Side-chain changes in a minibinder against RecX

The target is the regulatory protein RecX from Flavobacteriaceae.

Target sequence: MSKEFPTIKEAIQKLEYFCAYQERCHQEVVSKLLDLRMTTIEIDEILVYLITNNFLNEERFACAFARGKHRMKHWGKIRIVNELKCRGISKYNIDKALQEISDEEYCQTFDNIANKNWLSITEKNKLKKRQKFCDYLLRRGFESQLVYEKVKELESQSI

Starting binder sequence: QSPEDMTPAQLREEIAFLERHLAAMLKLREAVRKGIDKEGPSLEEIEVHIADYRARLAEARRVLA

Structure prediction before any mutation:
């Protein structure tokens, strides 16, 4: 390793591309700067610089997070909201992030994974199958009303 | 948002954003090439981001012109 800990100027450059490569929340930036041994004062100054120069924006982060988790991991809105809250994202920015997922897109994703999961369950006991289906979708963060209405629909169509 | 749907003011803001992020990615690429940054993304991943920023920048500049 050349230098173990960068100067503040070197840290700023590292954080510029840290943020440019991928949208970041404030917690990630603070954690990275602590790893680089920046002081509290230096962290505050670097945060102001990154925000002012639009490298760091929590609304952009929240929107990218919501779309990415829904599209790539098929998370429901409850899980997306809870994970954004854990990252300190404001209610305003969480609400903005959820707008990135249209109702049509959300319902289509839900129906696709629900139908696939239902068909993949080999359990012969109907109550156990229902429980496995509901647990799967609830863990992914889909709303309970949505999940329970779907299972009723699928049970009524079973041959 | 498509550049075609942006006002000139929005386009100028988008161009400034893309220029800053492209510059940061180019610096990262050089740091990785020189072996200075070993923890970050691969050169292949960086090149994808550079190509994306360049394409978006060219389109926004074309629409603004």
């Amino acid at each position: 390793m050349s230098k173990e800990f960068p100067t503040i100027k070197e840290a700023i450059q590292k954080l510029e591309y840290f943020c440019a490569y991928q949208e970041r929340c404030h917690q990630e930036v603070v954690s990275k700067l602590l790893d680089l041994r920046m002081t509290t004062i230096e962290i505050d100054e670097i945060l102001v610089y990154l925000i002012t120069n639009n490298f760091l924006n929590e609304e952009r982060f929240a929107c990218a997070f919501a779309r990415g988790k829904h599209r790539m991991k098929h998370w429901g809105k409850i899980r997306i909201v809870n994970e954004l809250k854990c990252r300190g994202i404001s209610k305003y920015n969480i609400d903005k992030a959820l707008q990135e997922i249209s109702d049509e897109e959300y319902c289509q994703t839900f129906d696709n994974i629900a139908n696939k999961n239902w068909l993949s369950i080999t359990e012969k006991n109907k109550l156990k199958k229902r429980q496995k289906f509901c647990d799967y979708l609830l863990r992914r963060g889909f709303e309970s009303q949505l999940v329970y209405e779907k299972v009723k629909e699928l049970e009524s169509q079973s041959i | 948002q498509s550049p075609e749907d942006m006002t000139p003011a929005q386009l100028r803001e988008e161009i400034a954003f893309l220029e800053r992020h492209l510059a940061a990615m180019l610096k990262l690429r050089e740091a990785v090439r020189k072996g200075i940054d070993k923890e970050g993304p691969s050169l292949e991943e960086i090149e994808v981001h550079i190509a994306d920023y360049r394409a978006r920048l060219a389109e926004a500049r074309r629409v603004l012109a």

Every structure and every statement about binding here comes from prediction, and none from measurement.

The first mutant makes two changes, M25K and H49T, to the starting design, which serves as the reference until a mutant outranks it. Binder Met25, in helix 1, rests against target Ala20 and Tyr21, and binder His49, in helix 2, meets the same tyrosine. Basically, the pair pushes predicted binding downward. The mutant cannot be placed reliably on the target, so its contacts are unknown. A charged lysine may suit this largely nonpolar patch poorly, but the two effects cannot be separated.

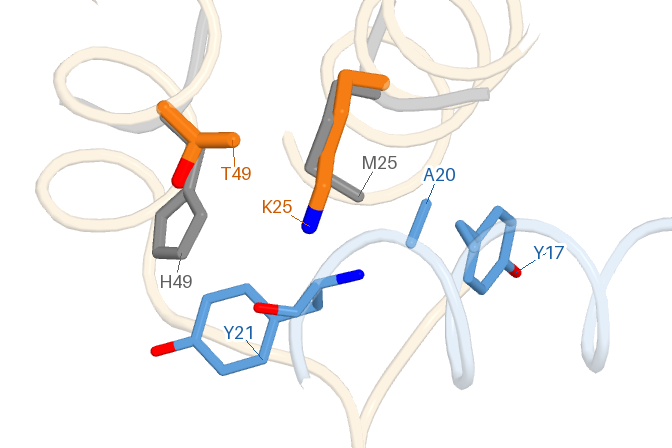
M25K and H49T are overlaid on the reference pose near target Tyr17, Ala20 and Tyr21, with old side chains in gray, new ones in orange and target residues in blue. Only one of the repeated predictions is pictured each time, with dashes for its possible hydrogen bonds; some don't hold up in repeat predictions, and the text doesn't count them.

The next mutant combines F17N and D37W. Binder Phe17, in helix 1, lies against target Arg60, while Asp37, in the binder's loop, hydrogen-bonds to target Tyr17. With both applied, binding is expected to be reduced. No dependable arrangement of the complex emerges. Either the loss of a ring beside the arginine or the loss of the hydrogen bond could be responsible.

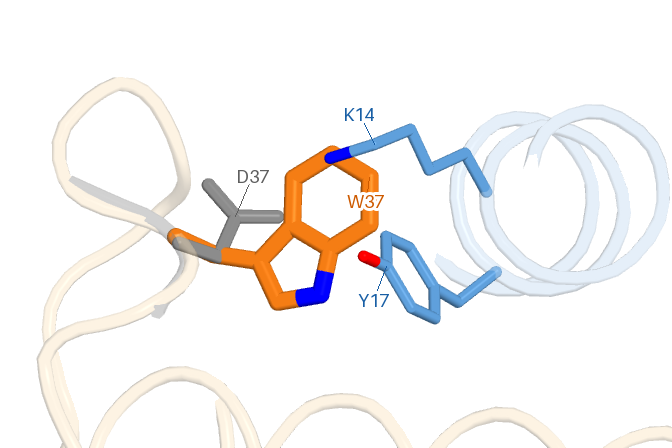
D37W is overlaid on the reference pose beside target Lys14 and Tyr17.

H21I and E45I alter one residue in each binder helix. His21 contacts target Ala20 and Phe55, whereas Glu45 only grazes target Tyr21. By prediction, these two isoleucines in the binder weaken binding. Where they would sit is uncertain. Position 21 has more contact to lose, though that does not prove it is the cause.

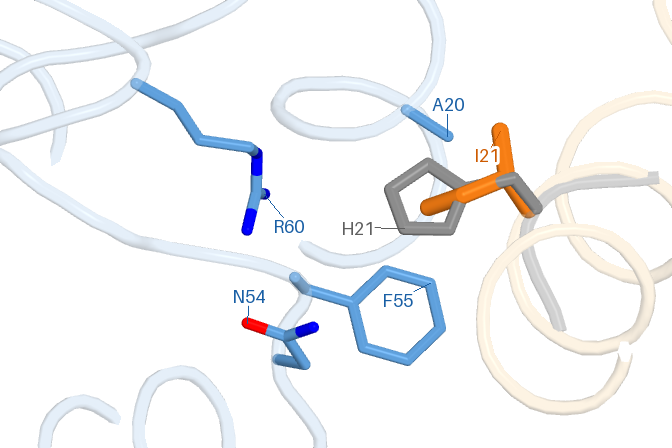
H21I is overlaid on the reference pose among target Ala20, Asn54, Phe55 and Arg60.

R20M replaces a helix 1 arginine that hydrogen-bonds to the backbone of target Asn53 and lies along both that residue and target Phe55. Once it is introduced, the modelled interaction weakens, and the binder's placement becomes doubtful. Methionine keeps a long, flexible chain but cannot donate the hydrogen bond, which suggests that the arginine's polar tip matters.

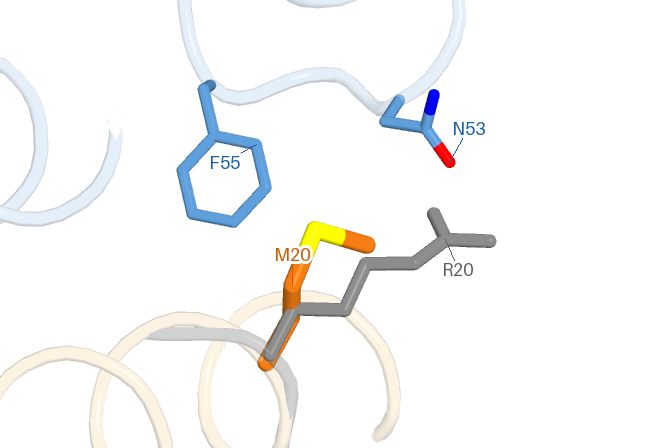
R20M is shown with target Asn53 and Phe55.

H21N changes only the binder histidine that touches target Ala20 and Phe55. The model suggests that it leaves affinity lower than before. There is no trustworthy geometry for the asparagine, so contacts cannot explain the drop.

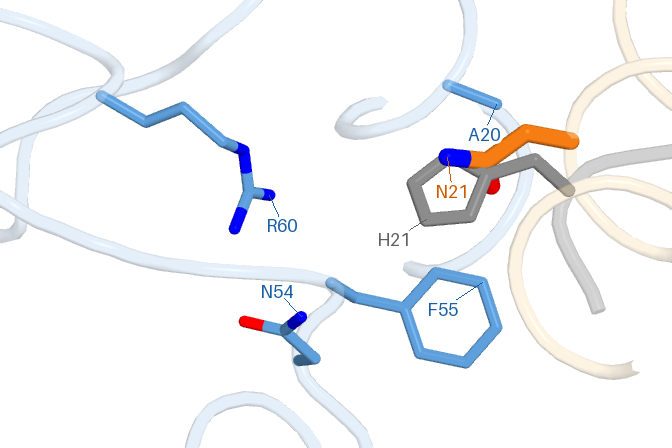
H21N is shown with target Ala20, Asn54, Phe55 and Arg60.

A24W puts tryptophan in place of a helix 1 alanine whose methyl group sits against target Glu16. As a variant of the reference, it is predicted to be a weaker binder. Its bound position is unresolved, but a plausible reading is that the two helices approach too closely here to admit a large ring.

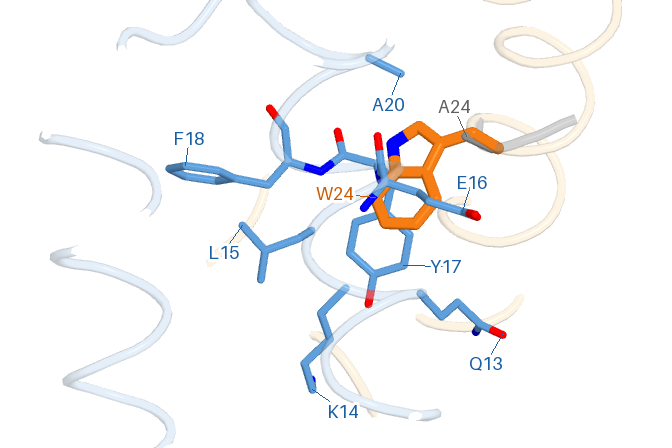
A24W is overlaid on the reference pose near target Gln13, Glu16, Tyr17 and Ala20.

A24E swaps the same binder alanine, next to target Glu16, for an acidic residue. In essence, it drives computed binding down. Again no reliable complex results. Repulsion from Glu16 may contribute, although simple crowding would account for both glutamate and tryptophan.

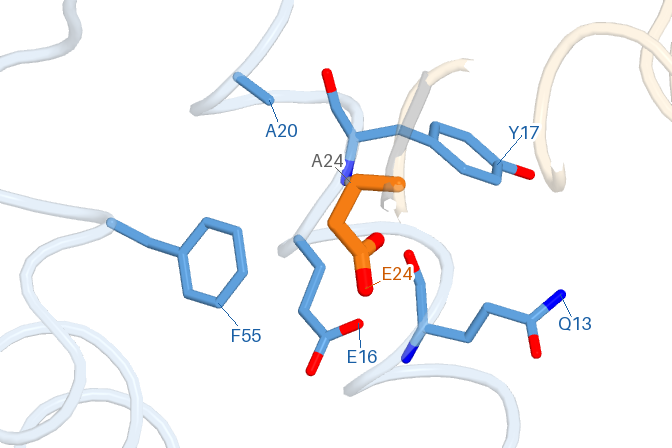
A24E is overlaid on the reference pose near target Gln13, Glu16, Tyr17 and Ala20.

R20H and M25I come together in helix 1, where Arg20 engages target Asn53 and Phe55 and Met25 covers target Ala20 and Tyr21. With these applied, predicted binding is reduced. The new contacts cannot be read with confidence. Histidine may fall short of the target backbone, and branched isoleucine may fit less well than methionine, but neither change is tested alone.

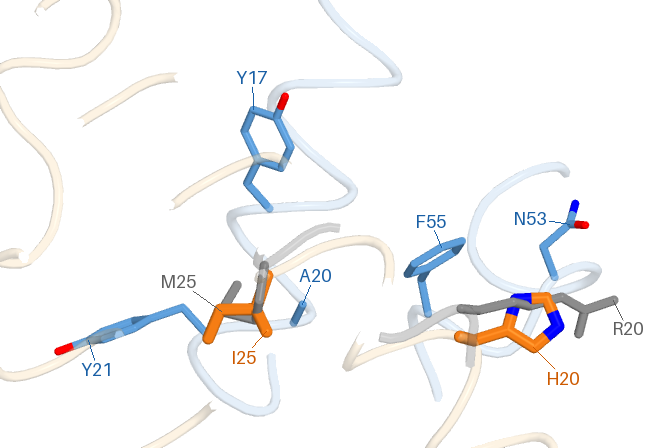
R20H and M25I are shown with target Tyr17, Ala20, Tyr21, Asn53 and Phe55.

F17R and D37E replace the binder phenylalanine beside target Arg60 and the loop aspartate bonded to target Tyr17. In the prediction, this pair greatly strengthens binding, and the mutant becomes the reference. Binder Arg17 forms a salt bridge with target Glu23 and lies against target Asn54 and Arg60, despite the latter's like charge. Binder Glu37 trades the tyrosine hydrogen bond for a salt bridge with target Lys14. The new charge pairs probably underlie the gain, though this mutant cannot apportion the credit.

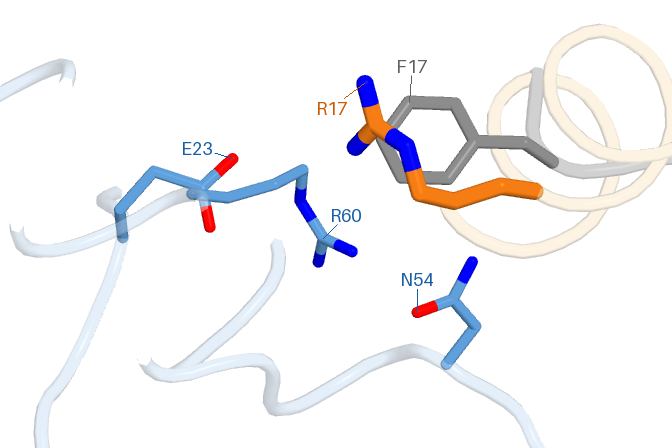
F17R is shown with target Glu23, Asn54 and Arg60.

On this background, H21S shortens the binder histidine that meets target Ala20 and Phe55. Once serine is introduced, the modelled interaction strengthens, and the change joins the reference. Ser21 only brushes those two residues, so added contact is not the explanation. A very small side chain may let the helix settle more comfortably. That would fit the poorer results with the larger asparagine and isoleucine, although both come from the starting background and isoleucine is accompanied by a second change.

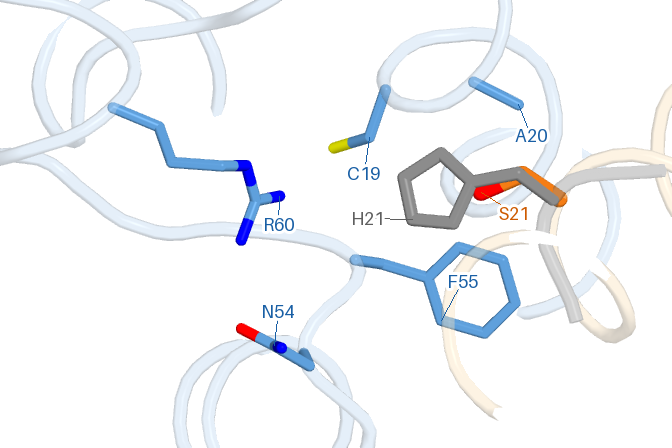
H21S is shown with target Cys19, Ala20, Asn54, Phe55 and Arg60.

R20F and H49W bring large aromatic groups to the binder positions that contact target Asn53 and Phe55, and target Tyr21, respectively. The model suggests that they leave affinity far lower than before, and it offers no convincing placement. Phenylalanine cannot make the arginine's hydrogen bond to the Asn53 backbone, and tryptophan may crowd Tyr21. Either or both could matter.

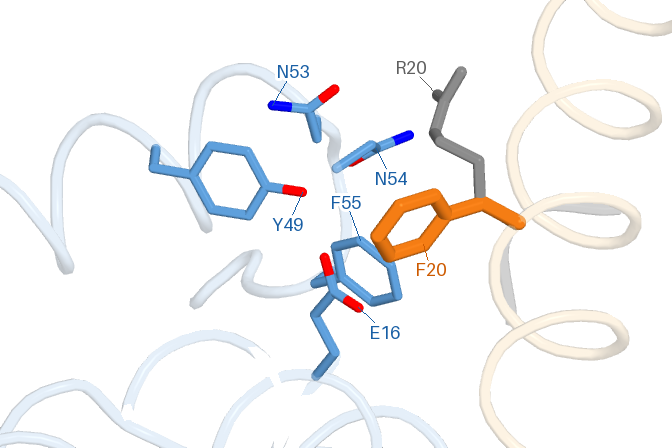
R20F is overlaid on the reference pose near target Glu16, Tyr49, Asn53, Asn54 and Phe55.

Y53K replaces a helix 2 tyrosine that leans on target Ala20 and hydrogen-bonds to its backbone. Compared with the reference, this mutant is predicted to be a much weaker binder. Lys53 still makes a hydrogen bond to that backbone, but the packing is gone. The bond alone therefore seems insufficient, and the rigid ring probably supplies much of the tyrosine's value.

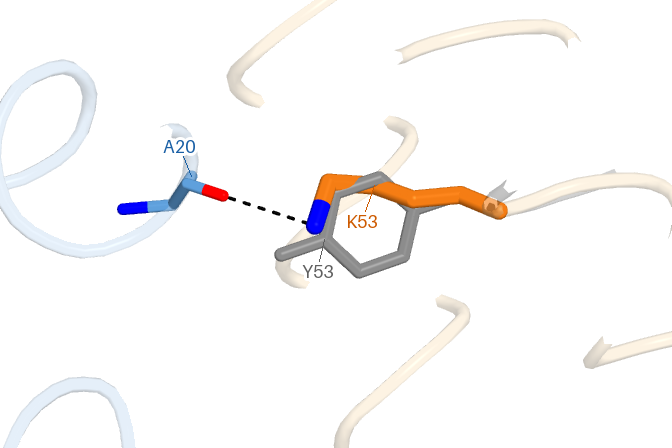
Y53K is shown with target Ala20.

R17F restores the starting phenylalanine. In the model of the current reference, binder Arg17 touches target Asn54 and Arg60, though its salt bridge to target Glu23 is not evident. Basically, the reversal pushes predicted binding sharply downward, leaving no well-defined complex. Because binder Glu37 stays in place, this isolates a large contribution from Arg17, plausibly through attraction to Glu23.

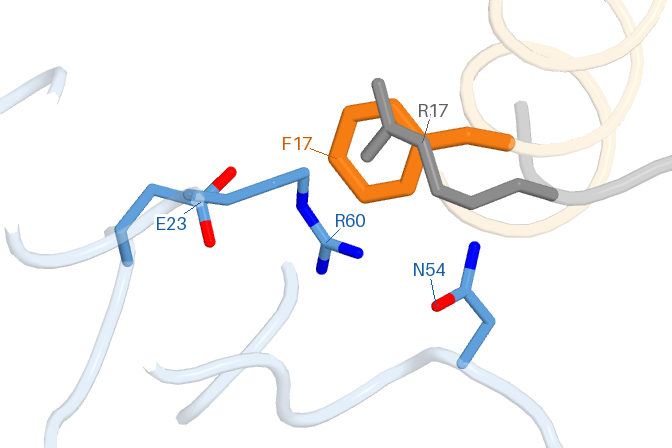
R17F is shown with target Glu23, Asn54 and Arg60.

A24K and K27R lie about a turn apart in helix 1, where Ala24 abuts target Glu16 and Lys27 just reaches target Gln13. With both applied, binding is expected to be greatly reduced. The pose is too uncertain to give contacts. Lysine at position 24 would complement the charge of Glu16, so the result is consistent with a size limit there, though K27R may share the blame.

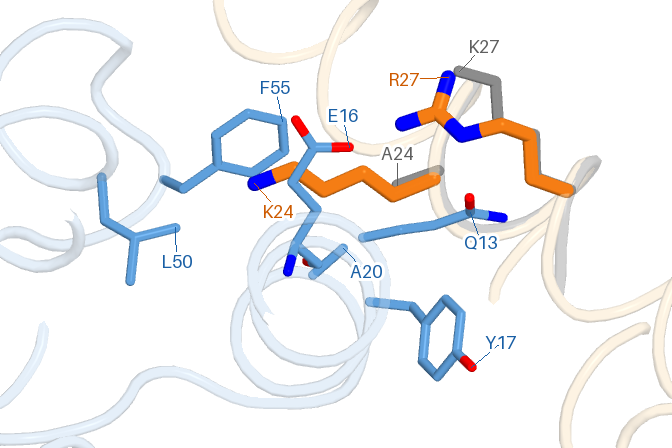
A24K and K27R are overlaid on the reference pose near target Gln13, Glu16, Tyr17 and Ala20.

A31S adds a hydroxyl to a helix 1 alanine that has no consistent contact with the target. As computed, this change in the binder leaves binding about as it is, and it is not kept. Serine finds no lasting partner either, which probably explains the indifference.

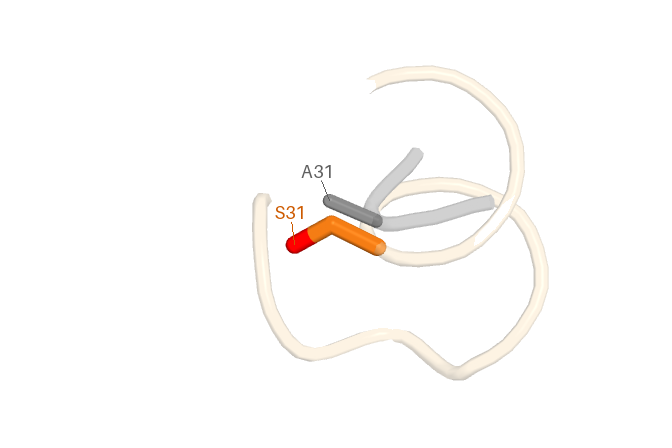
A31S is shown with no target residue near enough to be drawn.

H49V exchanges the helix 2 histidine resting on target Tyr21 for a small branched residue. Once it is introduced, the predicted interaction strengthens markedly, and this mutant becomes the reference. Val49 keeps the contact with Tyr21, and binder Glu45 now settles against that ring too, while binder Arg20 loses its contact with target Phe55. A compact nonpolar group may let helix 2 fit the tyrosine better. The earlier threonine is similar in shape, but it is polar and is paired with M25K.

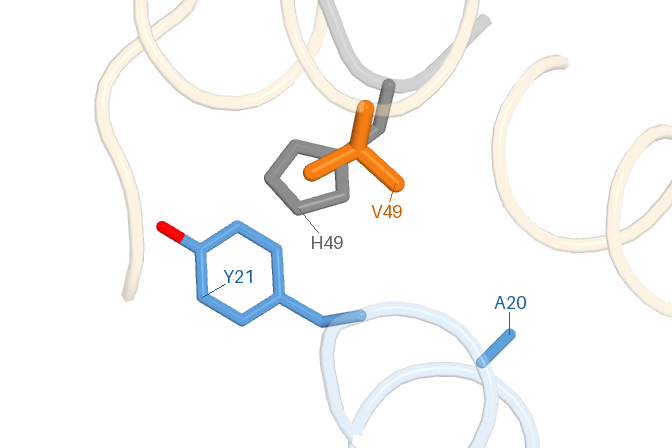
H49V is shown with target Ala20 and Tyr21.

L28F enlarges the helix 1 leucine that lies on target Tyr17. As a variant of the reference, it is predicted to be about equally effective, so leucine stays. Phe28 still meets Tyr17, and binder Arg20 regains target Phe55, but binder Lys27 and Glu45 lose their contacts with target Tyr17 and Tyr21, respectively. These shifts may roughly cancel.

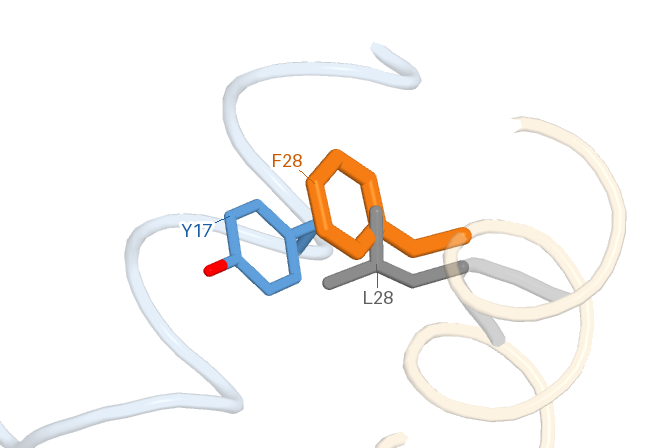
L28F is shown with target Tyr17.

R17E reverses the charge of the binder arginine that, in this reference, pairs with target Glu23 and touches target Asn54 and Arg60. Put simply, it sends computed binding steeply downward. Glu17 lies against Asn54 and hydrogen-bonds to it, but the salt bridge and the Arg60 contact vanish, and binder Met25 loses touch with target Tyr17. Although Arg60 might seem to invite an acid, complementing Glu23 appears to count for more.

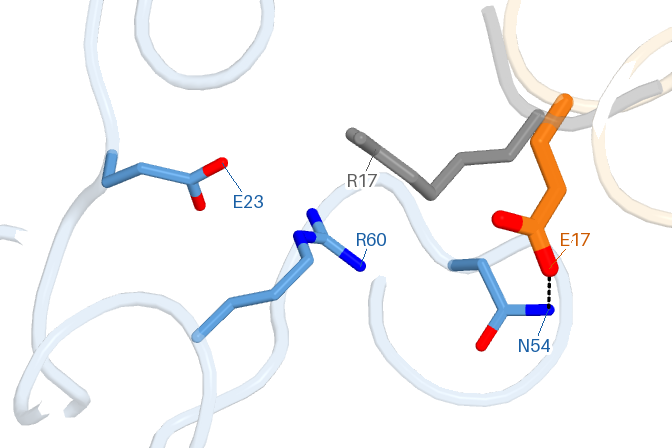
R17E is shown with target Glu23, Asn54 and Arg60.

The best design overall carries F17R, H21S, D37E and H49V. Its predicted binding is far better than that of the starting design, and its interface is modelled with confidence.

Final binder sequence: QSPEDMTPAQLREEIARLERSLAAMLKLREAVRKGIEKEGPSLEEIEVVIADYRARLAEARRVLA

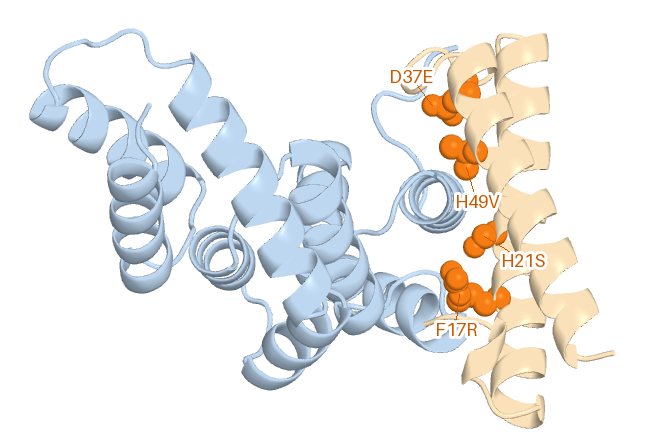
The whole final complex is shown with the target in pale blue, the binder in pale orange and the side chains that differ from the start as orange spheres.

The predictions favor a binder that covers the target's helical patch of Tyr17, Ala20 and Tyr21 with mostly nonpolar groups. The clearest preferences are a compact valine at binder position 49, against Tyr21, and a tyrosine at binder position 53, which offers Ala20 both a ring and a hydrogen bond. Binder Met25 spans all three target residues, though it is never changed alone, and leucine or phenylalanine serves about equally at position 28. Binder Lys27, Pro41 and Glu45 complete the cover of the two tyrosines.

Around that patch, the predictions favor specific polar partners: arginine at binder position 17 for target Glu23, and arginine at position 20 for the backbone of target Asn53. Binder Glu37 pairs with target Lys14, although its separate worth is untested. Small residues do best at binder positions 21 and 24, serine and alanine respectively. The changes to avoid, by these predictions, are an acid or phenylalanine at 17, loss of the arginine at 20, added bulk at 24 and lysine in place of the ring at 53.